This handout follows a 69-residue minibinder through a series of mutations against N-alpha-acetyltransferase MAK3 isoform X2 from flowering plants, an enzyme of the family that acetylates the starts of proteins. Structures and outcomes alike are computed: each answer is a forecast of how binding shifts, not a laboratory measurement.

Target sequence: MVEERKRRYSHQRRSSTLTMAASTTSHSSWGSSTTSSAFHKGKCVGTVVCKMGEHRNTFRGYIAMLVVIKPYRGRGIATELVTRSIQVMMESGCDEVTLEAEVTNKGALALYGRLGFIRSKRLFRYYLNGVDAFRLKLLFPRPDPLLSINSNESHNHSDHPQDVYSELHHNVQ

Starting design: PPPPDDDDDEEEFLPFVLEEEPDREFLQKIAKKLKKLEEQNPDRIIIVHFKSSKDDKIFKDILKELMSQ

Structure prediction before any mutation:
């Protein structure tokens, strides 16, 4: 990154201090398991657990758990939890985010679909109750394929962190 | 759409990534701040992000104890 602005101050500007540890290494292994939780009246009403790690030649994010208790569903809480986690994983250098969801879980599939996840695979009888899973994948923006020859450096925060957010709309009720 | 804000922002979203492993004392300070924010607006939903799931568990225990008083 171009550090032309010699920092006299780093607050009030979109400073990179939020992900300072990630900027020292693009494949940081810090906090391989992260959590966001939503609180209302001092009680936890929702949680998302994420993991990050290297898989072959990619740094991959994984959503291991997402729960919002039933009285709080339909208020955008799950969307907010996942959106925040996606941002952290993208800023930490992940190339993609994956997860599994039951093919019958229409609410989860709709949520992830609105966030830009695509169905990359169907897993036969993945769950103990015999239900199939979809493996869902969100790819972070990459350069034009014609320019991929020179893409040895990741563009993790280059073009589309904003676009990911603007595409991820908080209209979920 | 977001309503006109009291203070021109979304206080219900005070999430920040803790950059270092917080100790219990730091987590207690965050929990007290969360309680204070809830007292100002009880319908607010506050999201906290932790770099470690261990810290999330500790925070939940601290908050439960704090709210029982």
């Amino acid at each position: 990154m171009v550090e032309e602005r010699k920092r006299r101050y780093s607050h009030q500007r979109r400073s990179s201090t939020l992900t300072m540890a990630a900027s020292t290494t693009s494949h940081s292994s810090w906090g391989s398991s992260t959590t966001s939780s939503a609180f209302h009246k001092g009680k936890c009403v929702g949680t998302v657990v994420c993991k990050m790690g290297e898989h072959r030649n990619t740094f991959r994010g994984y959503i291991a758990m997402l729960v919002v208790i039933k009285p709080y569903r339909g208020r955008g809480i799950a969307t907010e939890l996942v959106t925040r986690s996606i941002q952290v994983m993208m800023e930490s250098g992940c190339d993609e985010v994956t997860l599994e969801a039951e093919v019958t879980n229409k609410g989860a599939l709709a949520l992830y679909g609105r966030l830009g996840f695509i169905r990359s695979k169907r897993l036969f009888r993945y769950y103990l109750n015999g239900v199939d899973a979809f493996r869902l994948k969100l790819l972070f923006p990459r350069p034009d394929p014609l320019l991929s020859i020179n893409s040895n450096e990741s563009h993790n925060h280059s073009d589309h962190p904003q676009d990911v957010y603007s595409e991820l709309h908080h209209n979920v009720q | 759409p977001p309503p006109p804000d009291d203070d021109d922002d979304e206080e219900e979203f005070l999430p920040f990534v803790l950059e270092e492993e917080p100790d219990r004392e730091f987590l207690q300070k965050i929990a007290k701040k969360l309680k204070k924010l809830e007292e100002q607006n009880p319908d607010r939903i506050i999201i906290v992000h932790f770099k470690s799931s261990k810290d999330d568990k500790i925070f939940k225990d601290i908050l439960k104890e704090l709210m029982s008083q």

The starting design lays its second strand beside a target strand. The backbones of binder Ile46, Val48 and Phe50 hydrogen-bond with those of target Phe39, Ser37 and Thr35. Binder helices 1 and 2 flank this pairing: Leu34, Phe59, Lys60 and Leu63 all touch target Phe39, while Glu38 reaches the target loop at Lys41 and Gly42. On another side, binder Phe13 and Ile47 meet the target helix carrying Glu80. This design is the first reference; each step changes the current reference, which is replaced only when a variant is predicted to be better.

Step 1: what happens with His49Asp? His49 sits in binder strand 2, where it hydrogen-bonds to target Ser36 and rests against target Val88.

Prediction: the mutation is predicted to weaken binding, so the reference stays. The model finds no reliable placement for the variant, so its new contacts can't be read. A likely reason is that aspartate is smaller and negatively charged, a poor substitute for a ring beside nonpolar Val88.

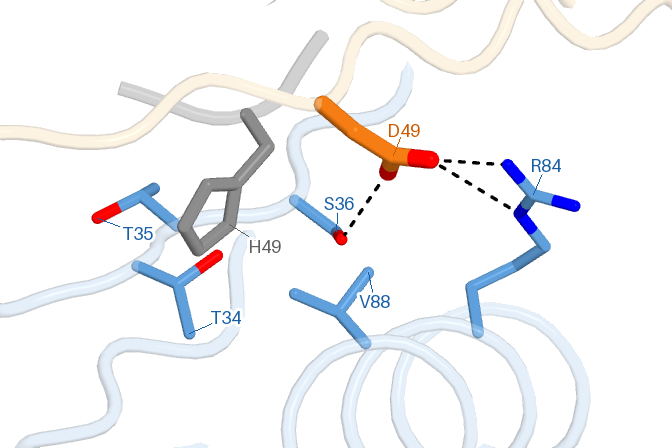
His49Asp in close-up, with the old side chain gray, the new one orange and target residues, including Ser36 and Val88, blue. Each close-up shows one of several predicted models, with close polar atoms joined by dashes; the text counts only contacts that most of the models share.

Step 2: what if a ring replaces a branched chain in Leu34Phe? Leu34, in binder helix 1, lies against target Phe39.

Prediction: binding is expected to stay about the same, and the reference is kept. The binder shifts on the target. Phe34 still meets Phe39 and adds target Met20; Ile30, Asn41 and His49 also gain contacts, while Leu63 loses Gly42. Both side chains are nonpolar, which probably helps the position tolerate the swap.

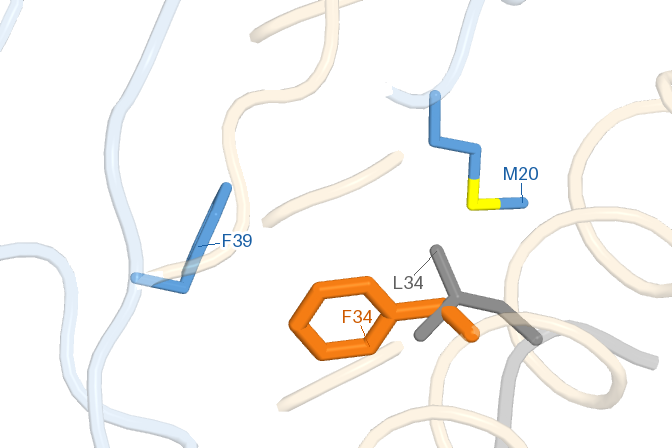
Leu34Phe, with the old binder laid onto the new placement, near target Met20 and Phe39.

Step 3: can Glu38Leu work at the edge of the interface? Glu38, in binder helix 1, uses its side chain to hydrogen-bond to the backbone of target Lys41 and Gly42, and it also lies against Lys41.

Prediction: the variant is a poorer predicted binder and is not carried forward. No dependable arrangement emerges from the model. Leucine has neither the negative charge to suit Lys41 nor any side-chain group for hydrogen bonding, which probably explains the loss.

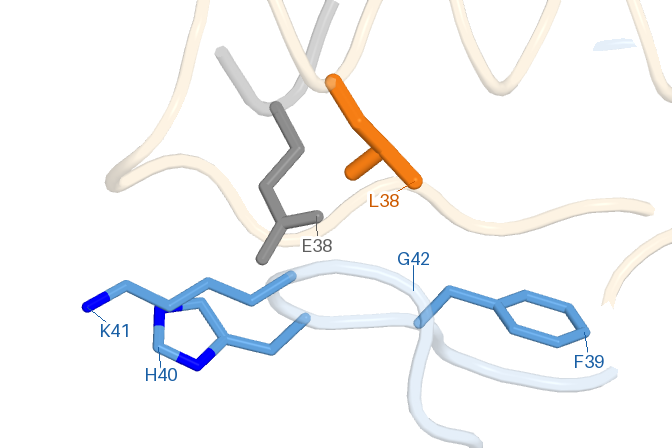
Glu38Leu beside target Phe39, His40, Lys41 and Gly42.

Step 4: does Ile46Leu, a swap between two nonpolar residues of equal size, matter? Ile46 lies in binder strand 2, and its listed contact is a backbone-to-backbone hydrogen bond with target Phe39.

Prediction: the modelled interaction gets weaker, and the reference remains. The variant's position is too uncertain to interpret. Leucine could in principle make the same backbone bond, so the contacts don't explain this result.

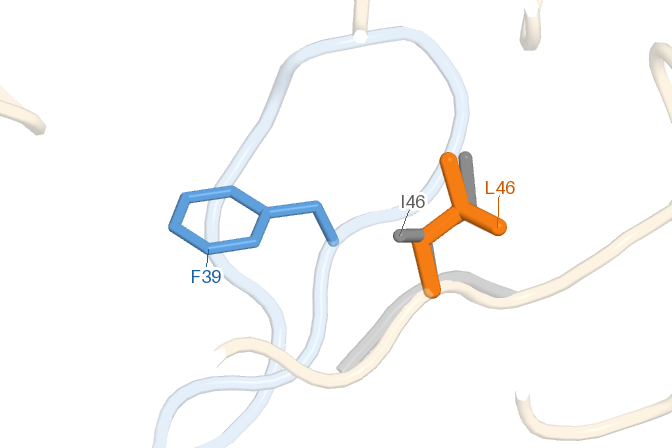
Ile46Leu, laid onto the reference's placement, beside target Phe39.

Step 5: what does reversing a charge do in Lys60Glu? Lys60, in binder helix 2, hydrogen-bonds to target Ser37 and Thr47 and lies against Phe39 and Cys44.

Prediction: this mutation is predicted to weaken binding, leaving the reference unchanged. Again the model offers no trustworthy placement. Glutamate is shorter as well as oppositely charged, so it may not replace lysine's contacts.

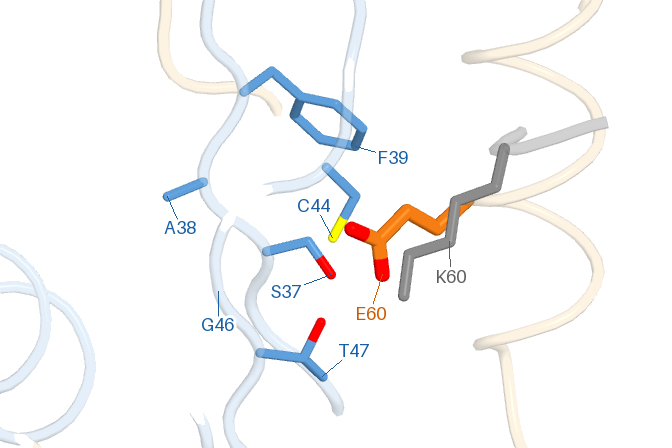
Lys60Glu, laid onto the reference's placement, among target residues including Ser37, Phe39, Cys44 and Thr47.

Step 6: does Val17Thr, which adds polarity, register at all? Val17 is in binder strand 1 and has no lasting contact with the target.

Prediction: little or no change in binding is expected, and the reference is retained. The binder's placement shifts, yet Thr17 also makes no steady contact. A residue that touches so little plausibly has little direct influence.

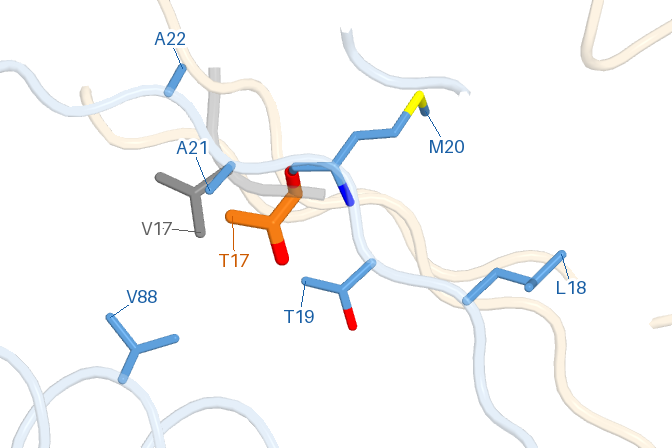
Val17Thr, with nearby target residues including Leu18, Met20 and Val88.

Step 7: how does a large aromatic residue fare in Lys51Tyr? Lys51 lies in the loop after binder strand 2 and makes only light contact with target Ser33 and Thr34.

Prediction: the variant is a poorer predicted binder, so it is set aside. Its placement can't be trusted in detail. Losing the positive charge and adding a bulky ring are both possible causes; such slight starting contacts can't decide between them.

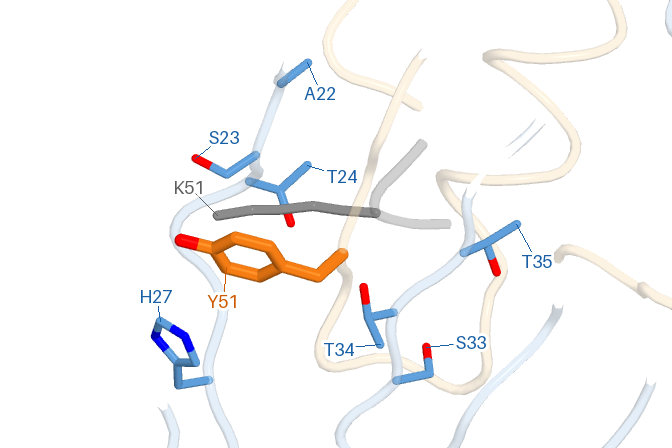
Lys51Tyr near target residues including Ser33, Thr34 and Thr35.

Step 8: and if the same loop residue becomes nonpolar, in Lys51Leu? The reference is unchanged, so Lys51 still only grazes target Ser33 and Thr34.

Prediction: the modelled interaction gets weaker here too, and the mutation is dropped. There is no reliable view of the new contacts. Tyrosine and leucine both lack lysine's positive charge, so that loss may be the shared problem.

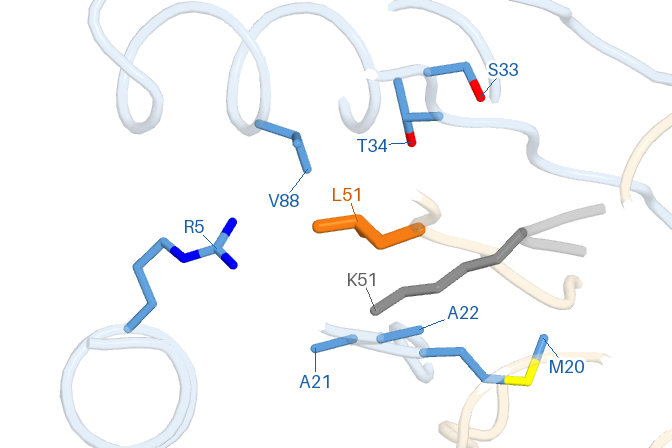
Lys51Leu near target residues including Ser33, Thr34 and Val88.

Step 9: what if the side chain at position 60 is removed altogether, by Lys60Gly? In the reference, Lys60 still hydrogen-bonds to target Ser37 and Thr47 and touches Phe39 and Cys44.

Prediction: binding is predicted to weaken, and the reference holds. The model can't place the variant with confidence. Glycine has no side chain to make any of these contacts, which is probably reason enough.

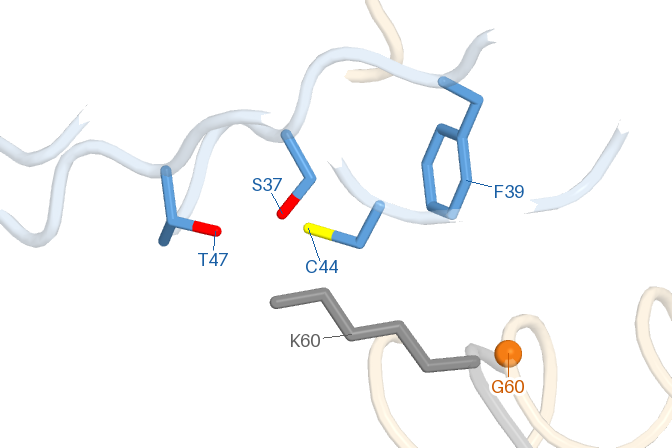
Lys60Gly beside target Ser37, Phe39, Cys44 and Thr47.

Step 10: can Glu19Pro matter, away from the main contacts? Glu19 is in a binder loop and has no steady contact with the target.

Prediction: the mutation is predicted to strengthen binding, and the design carrying Pro19 becomes the reference. Pro19 itself still touches nothing steadily, but the binder shifts and Phe13 now also meets target Gly76. Proline stiffens a backbone, which may help the loop, though the contacts don't establish it.

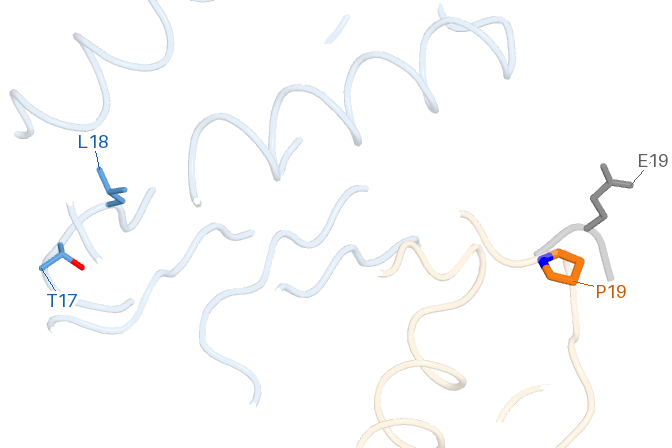
Glu19Pro, with target Thr17 and Leu18 nearby.

Step 11: what follows from Ser53Ile at the start of binder helix 2? In the new reference, Ser53 hydrogen-bonds to target Ser33 through both its backbone and its side chain, and its side chain also bonds to Thr35.

Prediction: this is a much poorer predicted binder, and Ser53 stays. The variant has no dependable modelled placement. Isoleucine's side chain can't form hydrogen bonds, so losing serine's is a likely cost.

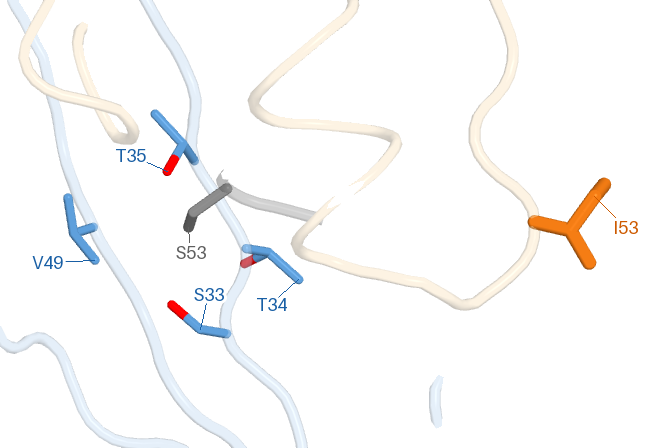
Ser53Ile, laid onto the reference's placement, near target residues including Ser33 and Thr35.

Step 12: what do three mutations do together, Pro15Thr + Lys51Arg + Asp56Glu? Pro15, in binder strand 1, touches target Arg84. Lys51 lightly meets Ser33 and Thr34. Asp56, in binder helix 2, touches Thr35 and hydrogen-bonds to Ser37.

Prediction: the modelled interaction gets much stronger, and all three mutations enter the reference. Each new residue keeps its predecessor's listed contacts, while Ser53 loses a hydrogen bond to Ser33. Two of the swaps preserve charge, but the contacts don't explain so large a gain, nor can it be assigned to any one mutation.

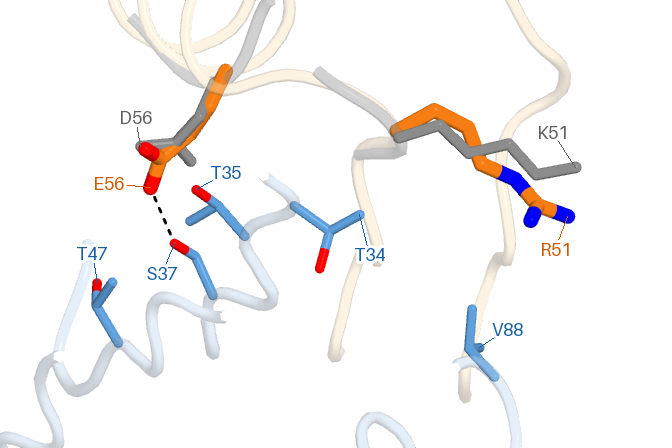
Lys51Arg and Asp56Glu near target residues including Thr34, Thr35 and Ser37.

Step 13: can the nonpolar surface be reshaped by Leu34Ile + Ile47Met + Lys60Leu? In the reference, Leu34 touches target Phe39; Ile47, in strand 2, meets Ala38, Glu80 and Leu81; and Lys60 lies against Phe39 and Cys44.

Prediction: the trio is predicted to weaken binding, so none is carried forward. Ile34 loses its steady contact, Met47 adds Ile77, and Leu60 keeps Phe39 but not Cys44. His49 and Phe50 gain contacts with Ser36 and Thr35. The lost contacts may outweigh the new ones, but the blame can't be divided.

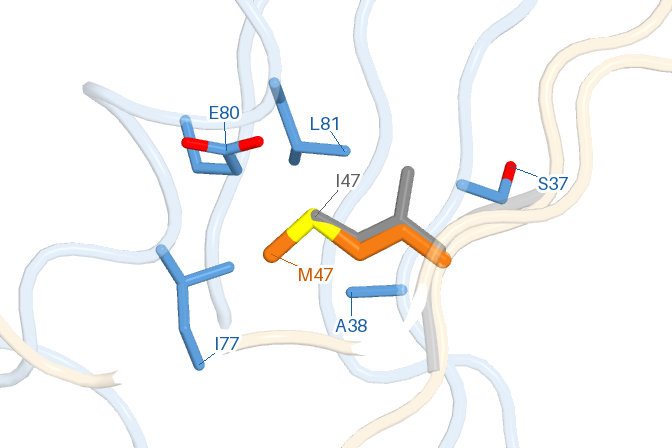
Ile47Met beside target Ser37, Ala38, Ile77, Glu80 and Leu81.

Step 14: does adding a hydroxyl in Phe13Tyr help? Phe13, in binder strand 1, touches target Gly76, Ile77 and Glu80.

Prediction: the variant is a poorer predicted binder, and Phe13 remains in the reference. Tyr13 gains a side-chain hydrogen bond to the backbone of Arg75 and keeps Ile77 and Glu80, but loses Gly76; elsewhere, Glu38 gains contact with His40. The added polarity may cost more than the new bond returns.

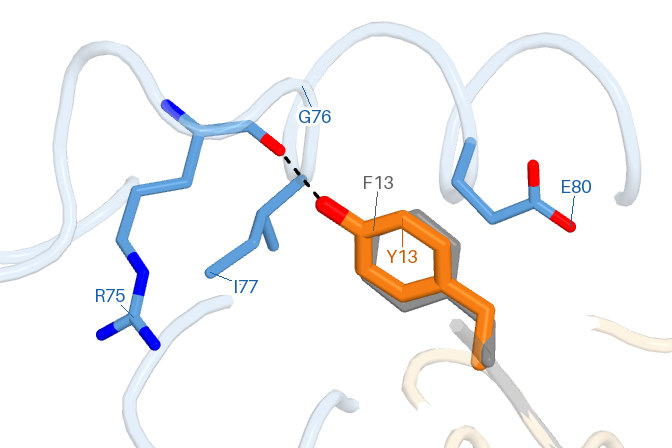
Phe13Tyr beside target Arg75, Gly76, Ile77 and Glu80.

Step 15: what about changing three interface residues at once, Phe13Trp + Ile47Thr + Phe59Trp? Phe13 touches target Gly76, Ile77 and Glu80; Ile47 meets Ala38, Glu80 and Leu81; Phe59, in binder helix 2, lies against Phe39.

Prediction: binding is predicted to weaken greatly, and the reference is untouched. The model gives no firm placement. Two larger rings and a smaller, more polar residue may fit this surface poorly, but the mutations' separate effects are unknown.

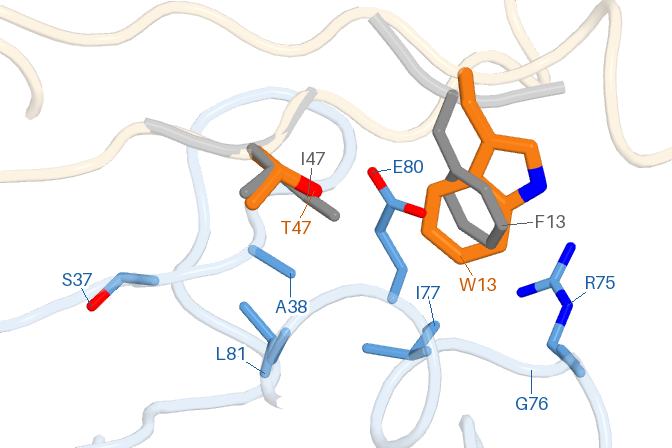
Phe13Trp and Ile47Thr near target residues including Ala38, Gly76, Ile77, Glu80 and Leu81.

Step 16: how does Ser53Ile behave in the current reference, which carries Thr15, Arg51 and Glu56? Here Ser53 has only slight contact with target Ser33 and Thr35.

Prediction: this time the mutation is predicted to strengthen binding, and Ile53 joins the reference. The binder shifts, Ile53 rests against Ser33, and His49 and Glu56 gain hydrogen bonds to Thr35. With serine's earlier hydrogen bonds already absent, isoleucine probably has less to lose.

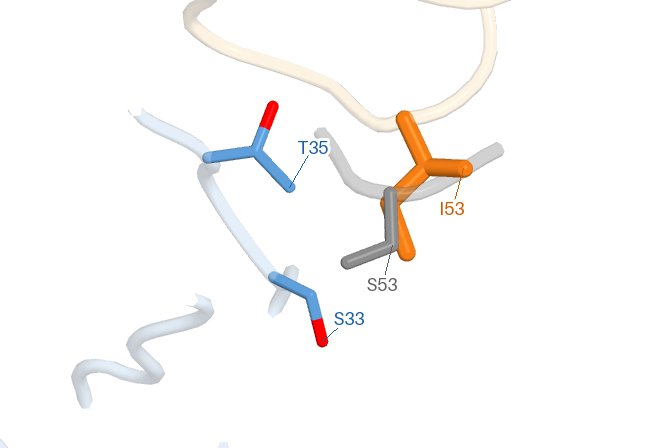
Ser53Ile beside target Ser33 and Thr35.

The best design overall is therefore the one from step 16, a much better predicted binder than the starting design. It carries Pro15Thr, Glu19Pro, Lys51Arg, Ser53Ile and Asp56Glu.

Final design: PPPPDDDDDEEEFLTFVLPEEPDREFLQKIAKKLKKLEEQNPDRIIIVHFRSIKDEKIFKDILKELMSQ

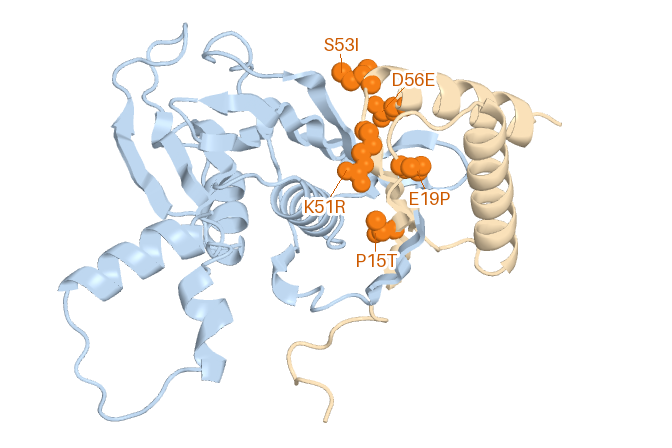
The whole final complex, with the target pale blue, the binder pale orange and the side chains that differ from the start shown as orange spheres.

What does this target want from a binder? The predictions favor a strand, binder residues 45 to 50, paired with target residues 35 to 40. Within it, they favor isoleucine at 46 over leucine, and histidine at 49 over aspartate. Ile47 meets the target helix, and both combinations that replaced it did worse, though neither isolates its role.

Around target Phe39, the helices call for nonpolar side chains such as Leu34, Phe59 and Leu63. Position 34 tolerates phenylalanine. Phenylalanine at 13 is favored over tyrosine; tryptophan there was tried only in a losing combination.

Charge matters at the edges. Glu38 suits the loop at target Lys41 and Gly42, where leucine does worse. At 60, lysine is favored over glutamate or glycine, and leucine appeared only in a losing trio. At 51, tyrosine and leucine both do worse, while arginine belongs to a strongly favored trio, so a positive charge looks sensible but isn't proven. Glu56, from that same trio, keeps an acid beside Thr35 and Ser37.

Two lessons reach beyond direct contact. Pro19 is favored without touching the target steadily, so loops away from the interface deserve attention. And Ile53 is strongly disfavored in one setting yet favored in another, so a rejected mutation can merit another test once its surroundings change. Above all, the predictions advise against giving up a charge or hydrogen bond that is already well placed unless the new side chain offers something in return.